# Designing a minibinder for a Stage 0 sporulation protein A homolog

How can a small protein cover exposed hydrophobic side chains while accommodating the charges and backbone groups among them? This site on a bacterial Stage 0 sporulation protein A homolog poses that problem, with a short strand and helices that mix isoleucine and tyrosine with glutamate and lysine.

Target sequence: MKNDTNSLIIIVEDSPEDYDTTIRAFKKVGMNNKVIRFEMGDECLDYLFGRGKFEGEKILFPGLILLDLNLPGIDGREVLKIIKSDLNLKKIPVVVLTTSNDIRDIEKCYQLGANSYIQKPVGFEGFINAIIKLKEYWFEISILPKAP

Starting binder, 76 residues: SMTLSEQIRYILQAGFSEKELKKLMAALKETYYASDEEGPKLKATVEKDGKEVVFEANKKEAKILILAALGELLNQ

This is the structural model for those sequences.
Amino acid sequence: MKNDTNSLIIIVEDSPEDYDTTIRAFKKVGMNNKVIRFEMGDECLDYLFGRGKFEGEKILFPGLILLDLNLPGIDGREVLKIIKSDLNLKKIPVVVLTTSNDIRDIEKCYQLGANSYIQKPVGFEGFINAIIKLKEYWFEISILPKAP
Amino acid sequence: SMTLSEQIRYILQAGFSEKELKKLMAALKETYYASDEEGPKLKATVEKDGKEVVFEANKKEAKILILAALGELLNQ
Repeated sequence: MKNDTNSLIIIVEDSPEDYDTTIRAFKKVGMNNKVIRFEMGDECLDYLFGRGKFEGEKILFPGLILLDLNLPGIDGREVLKIIKSDLNLKKIPVVVLTTSNDIRDIEKCYQLGANSYIQKPVGFEGFINAIIKLKEYWFEISILPKAP
Repeated sequence: SMTLSEQIRYILQAGFSEKELKKLMAALKETYYASDEEGPKLKATVEKDGKEVVFEANKKEAKILILAALGELLNQ
């Protein structure tokens, strides 16, 4: 099953360099999805819950969230927990970006409900490879959680 | 037999090849579709470096293990 070509991708990333690398990788692999970037986790949550400066706006439901765990302000792990604890938001696939090479930290991300992870630092070609595999295995990332 | 945490950690540290990860995901998908959300665990058997490795999971656990295997694939 192919990804919806109009599916929104949310990127929560405070690094301009990492964001630029991600966007360049999307273009290289032919992903033309609409992208919304947040530099702060609480801004992302306000969007998803339609609160704060997003109150009264029509919220476009994302098909994927790329979430950097190392965010200023609210901890990225707390953002992940909040999303995956909500009955409606938990259906959104979340791929986390982490600098940790500690297997226990990565295991905990899966326990919190992460759909996958990408270990930073990631170069342009590394991110292209990750995106190609996300597209190839989209069914496993997004569909397996659905009830029959 | 390994706990869910031990199984996740094993997938993360064992150094499965791309071919081995694809076979692991296929075996775990069979377990996923054959099992119940919090029901009895079913076995999924794969090879790692020519040795038999057995995973045990119900549907909820199999999903987590499939995602862990996919995560290793993404980071190769």

All structures and binding changes here are computed, not measured. Each candidate adds mutations to the template, the best design so far, and mutations always refer to the binder.

1. Problem: Is L73E favourable or unfavourable for binding? Solution: Unfavourable, by prediction. In binder helix 3, glutamate keeps leucine's contacts with target K133 and Y137 and adds a hydrogen bond to Y137, but binder K29 loses its salt bridge to target E140. Partly burying a charge may cost more than the new bond repays.

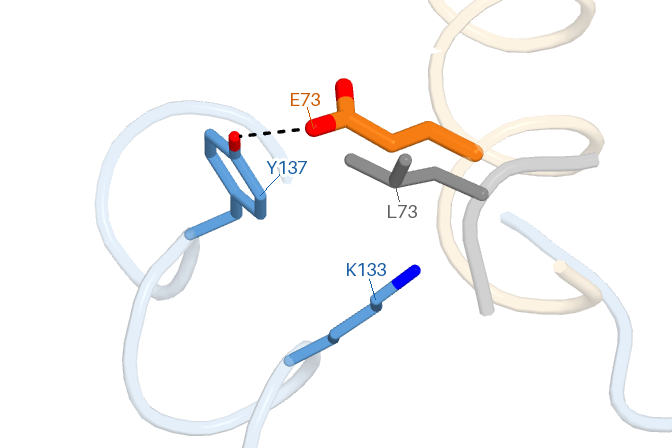
L73E beside target K133 and Y137, with the old side chain gray, the new one orange and target residues blue. Only one of the repeated predictions is pictured each time, with dashes for its possible hydrogen bonds; the text follows the consensus of the predictions, so the two can differ.

2. Problem: Does Y32T + L70Y bind more tightly than the template? Solution: No, predicted binding is weaker. In the template, Y32 of helix 2 grazes target P145, and L70 of helix 3 rests against target Y137 and I141. The candidate cannot be placed reliably; crowding by the new tyrosine is plausible, but neither mutation is tested alone.

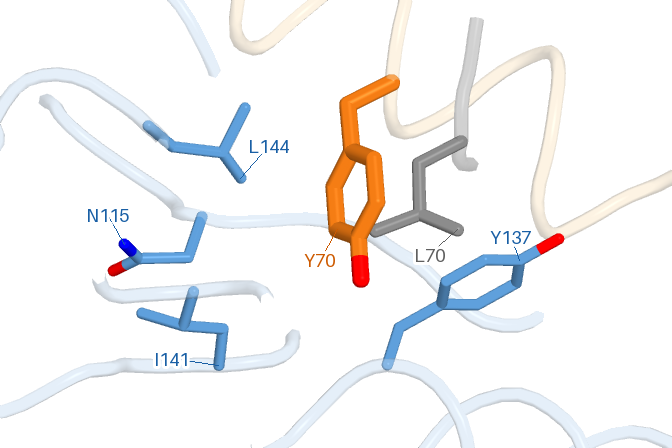
L70Y with target N115, Y137, I141 and L144.

3. Problem: In what direction, if any, would K63E + L74D move binding? Solution: Sharply downward, in the model. Binder K63 has no consistent partner, whereas L74 nestles against target A130, K133 and L134. No dependable arrangement emerges, possibly because aspartate brings charge into a largely nonpolar patch.

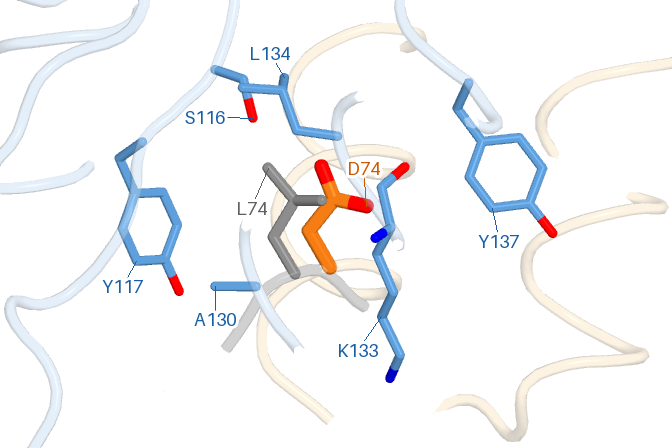
L74D with target A130, K133, L134 and Y137.

4. Problem: Does A68L + G71L undermine what the template does well? Solution: Yes, predicted binding suffers greatly. Binder A68 touches target Y110, and G71 skims target Y110, S116 and Y117. The candidate's placement is uncertain, but two leucines probably leave helix 3 too little room to approach.

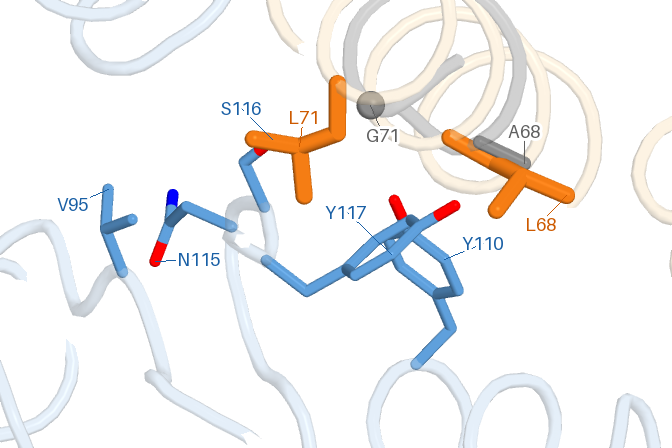
A68L + G71L laid onto the template's pose, near target Y110, S116 and Y117.

5. Problem: Is L4F + L73I favourable or unfavourable? Solution: Favourable for predicted binding, so this becomes the template. Position 4 in helix 1 gives up a faint touch on target Q111. Binder I73 stays against target Y137 and trades a backbone hydrogen bond to target K133 for packing. Binder E18 gains a salt bridge to that lysine, and binder M25 meets target E140, so the benefit may be partly indirect.

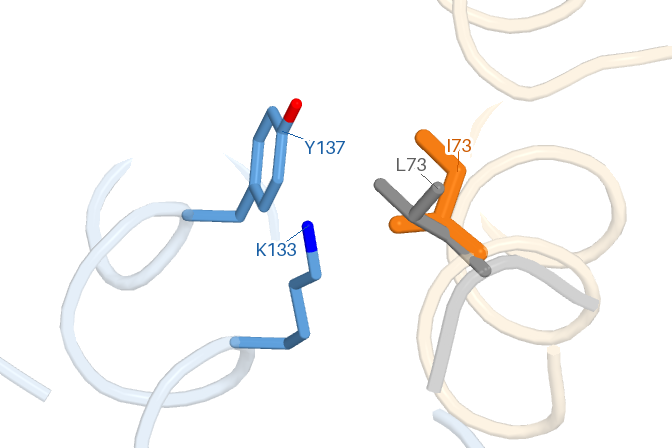
L73I with target K133 and Y137.

6. Problem: Does S5R + K29R bind more tightly than the template? Solution: No, modelled binding weakens. Binder position 5 exchanges hydrogen bonds to target E107 and Q111 for a salt bridge to E107. Position 29 keeps its bridge to target E140 and reaches target P145. The added contacts may not make up for serine's compact fit.

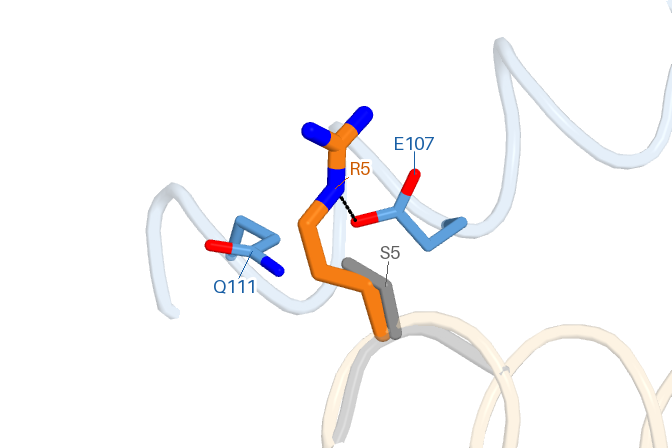
S5R with target E107 and Q111.

7. Problem: Which way, if any, would N75S move binding? Solution: Steeply downward, by prediction. Binder N75 hydrogen-bonds to the target strand's backbone at Y117 and Q119. With serine, no reliable complex emerges, suggesting that the shorter side chain cannot replace an amide that both donates and accepts hydrogen bonds.

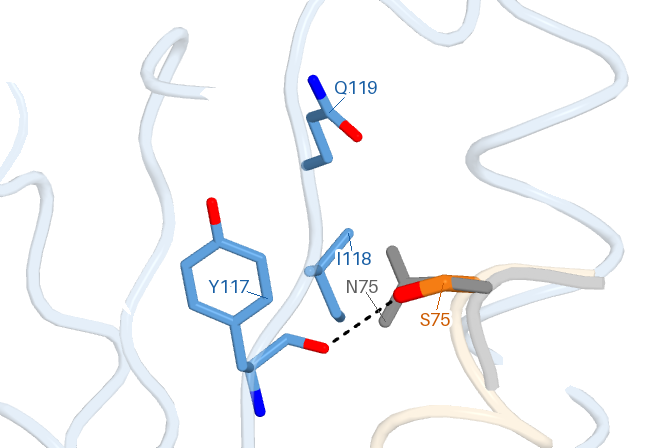
N75S with target Y117, I118 and Q119.

8. Problem: Does L67Y undermine the template's strengths? Solution: No, it is predicted to build on them and is carried forward. Like leucine, tyrosine in helix 3 lies against target Y110 and N115. It loses a backbone hydrogen bond to Y110, but hydrogen-bonds to N115 and reaches target L144. A ring with a polar tip seems suited to this mixed surface.

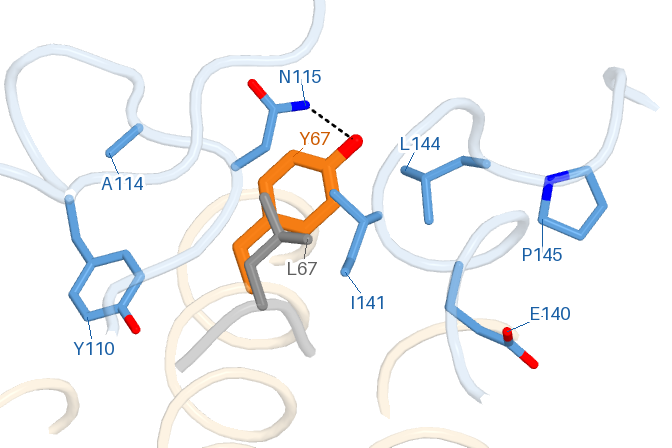
L67Y with target Y110, N115 and L144.

9. Problem: Is E38D + I66H favourable or unfavourable? Solution: Favourable in the model, and both mutations join the template. Binder loop position 38 has no lasting target contact before or after. Position 66 exchanges packing against target L144 for a glancing touch on target E140. The contacts do not explain this gain.

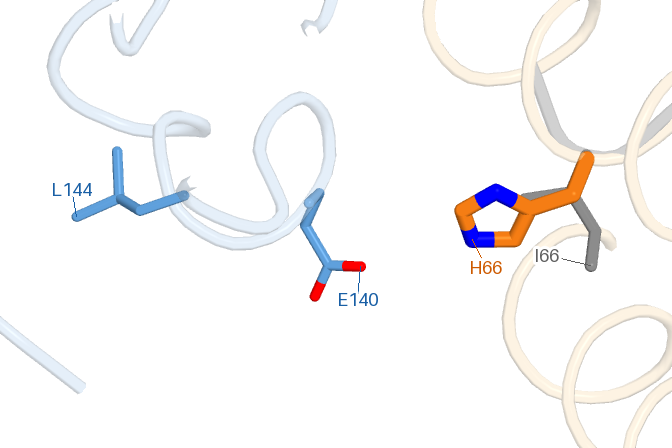
I66H with target E140 and L144.

10. Problem: Does L12M + I73L bind more tightly than the template? Solution: No, computed binding is weaker. Methionine in helix 1 keeps leucine's contacts with target I103 and I106. Restoring binder L73 recovers the backbone bond to target K133, but binder E18 loses its links to target K133 and Y137. This echoes candidate 5, hinting that isoleucine helps E18 engage.

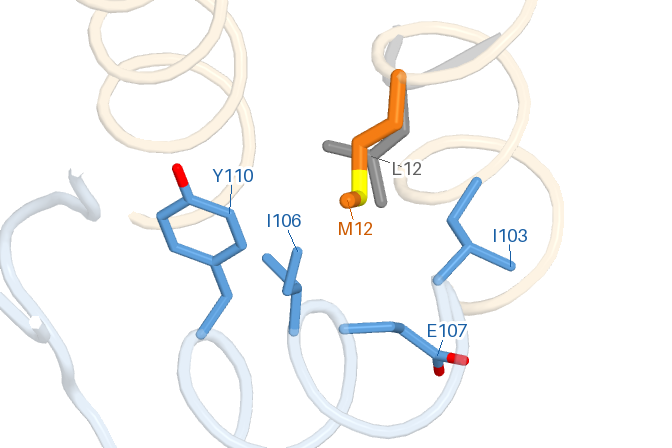
L12M with target I103, I106, E107 and Y110.

11. Problem: In what direction, if any, would F4W + R9K move binding? Solution: Far downward, by prediction. Tryptophan makes fuller contact with target Q111, which binder I8 loses. Lysine preserves the salt bridge to target E107 but lacks arginine's packing against target I103. Either change could be responsible.

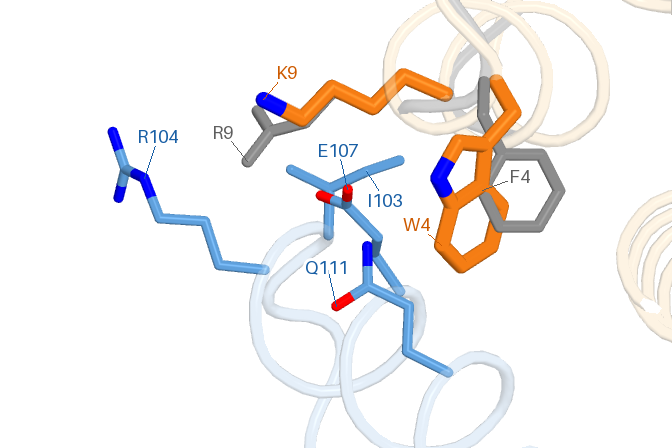
F4W + R9K with target I103, R104, E107 and Q111.

12. Problem: Does R9L + I73Y undermine what the template does well? Solution: Yes, expected binding falls. Leucine still touches target I103 and E107 but cannot form arginine's salt bridge. Tyrosine shifts binder position 73 from target Y137 to K133, while binder E18 and K22 each lose a contact with Y137. Both regions may contribute.

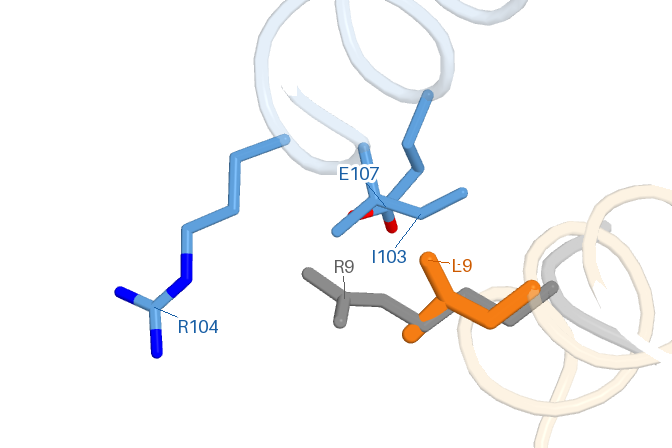
R9L with target I103, R104 and E107.

13. Problem: Is R9P + L74I favourable or unfavourable? Solution: Strongly unfavourable for predicted binding. Proline drops the bridge to target E107 and contact with target I103, and may distort helix 1, where S5 also loses its hydrogen bond. Binder position 74 keeps target K133 but exchanges I118 and Y137 for A130 and L134.

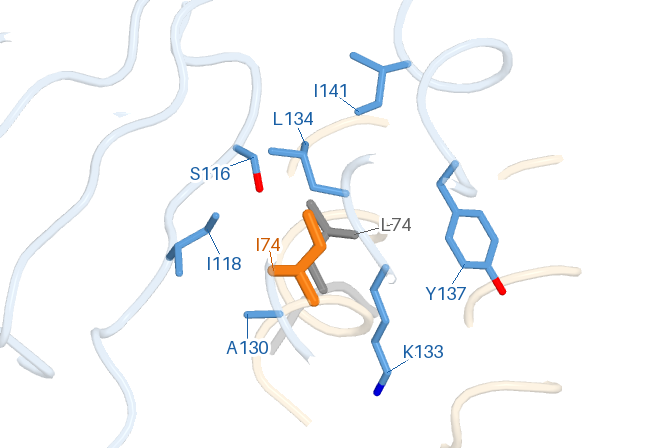
L74I with target I118, A130, K133, L134 and Y137.

14. Problem: Does L12W + A68W bind more tightly than the template? Solution: No, modelled binding is much weaker. Both positions keep their partners, with W12 adding target Y117 and W68 adding target I103, I106 and E107. However, binder S5 and I8 lose their contacts, suggesting that the bulky rings wedge helix 1 away.

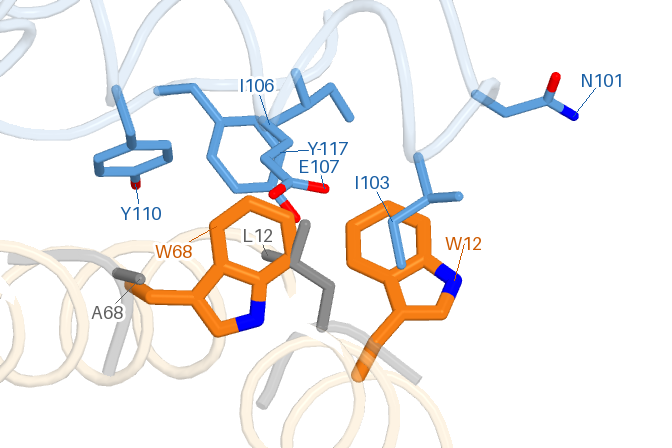
L12W + A68W with target I103, I106, E107, Y110 and Y117.

15. Problem: Which way, if any, would I73V move binding? Solution: Predicted binding stays about level, and the template keeps I73. Valine retains the contact with target Y137, so a smaller beta-branched side chain appears sufficient.

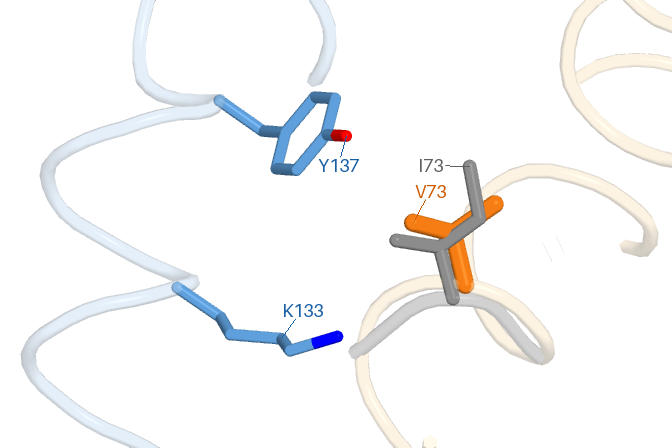
I73V with target K133 and Y137.

16. Problem: Does A68M undermine the template's strengths? Solution: Yes, computed binding declines. Methionine touches target Y110 as alanine does, but binder I8 and R9 lose packing against target Q111 and E107, respectively. Consistent with candidates 4 and 14, space here seems limited.

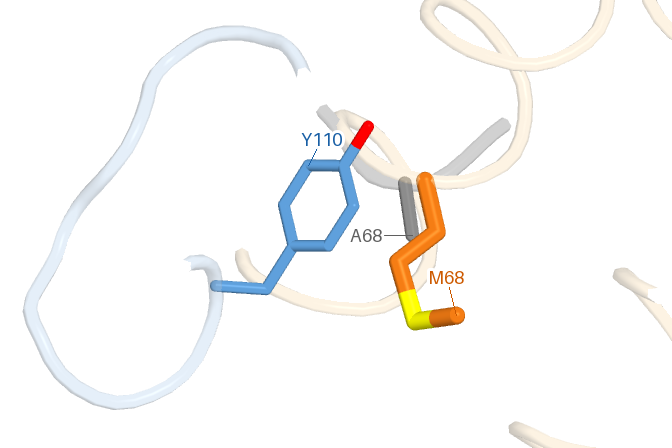
A68M with target Y110.

17. Problem: Is L12H + Y67H favourable or unfavourable? Solution: Very unfavourable, the model predicts. Binder H12 puts a polar ring where leucine meets target I103 and I106. Binder H67 stays against target Y110 and N115 but loses tyrosine's hydrogen bond. Both changes plausibly worsen the chemical match.

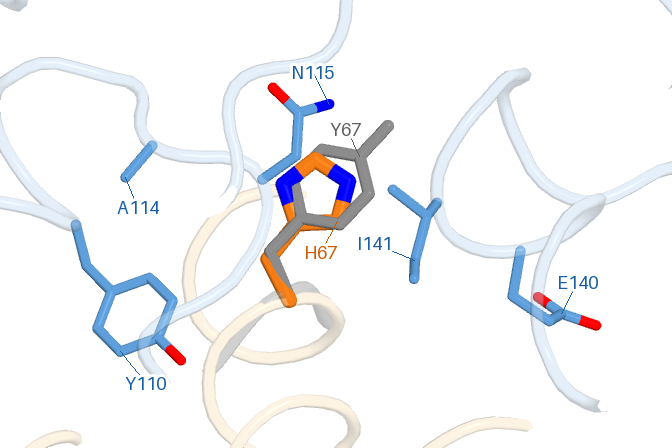
Y67H with target Y110, A114 and N115.

18. Problem: Does S5R + Q13F bind more tightly than the template? Solution: No, predicted binding is far weaker. Arginine replaces serine's hydrogen bond to target E107 with a salt bridge, and phenylalanine retains glutamine's contact with target I103. Binder I8 and L12 both lose packing, so larger side chains may unseat helix 1.

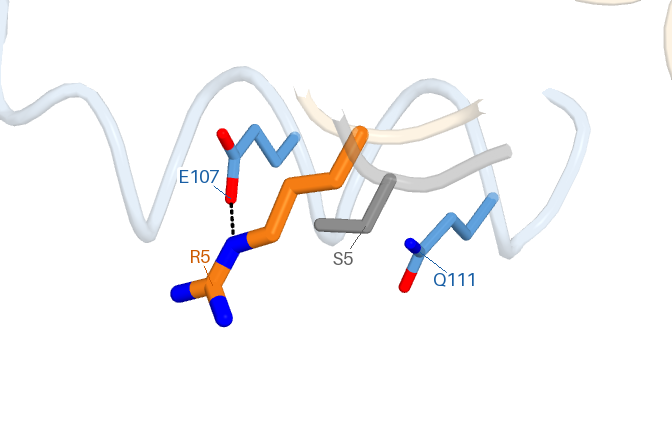
S5R with target E107 and Q111.

The best design is candidate 9, carrying L4F + E38D + I66H + L67Y + L73I, and its predicted binding is far better than the starting binder's.

Final sequence: SMTFSEQIRYILQAGFSEKELKKLMAALKETYYASDEDGPKLKATVEKDGKEVVFEANKKEAKILHYAALGEILNQ

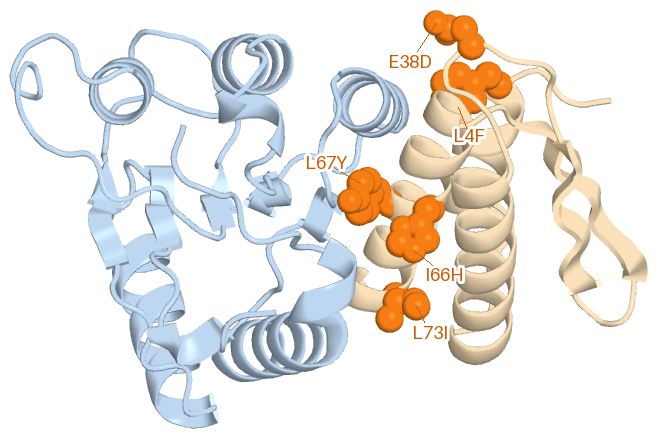
The final complex, with the target pale blue, the binder pale orange and side chains that differ from the start as orange spheres.

What does this target want? On binder helix 3, the predictions favour asparagine at 75 to bond with the target strand, tyrosine at 67 against target Y110 and N115, and small residues at 68 and probably 71. Around target Y137, they favour leucines at binder positions 70 and 74 and isoleucine or valine at 73.

On helix 1, they favour compact S5 and charged R9 facing target E107, with aliphatic I8 and L12 providing packing. Helix 2 adds salt bridges from E18 and K29 to target K133 and E140, respectively. Many of these preferences rest on paired mutations or contacts alone and remain tentative. The predictions argue against acidic residues at binder 73 and probably 74, proline within helix 1, and bulk that wins new contacts by displacing existing ones.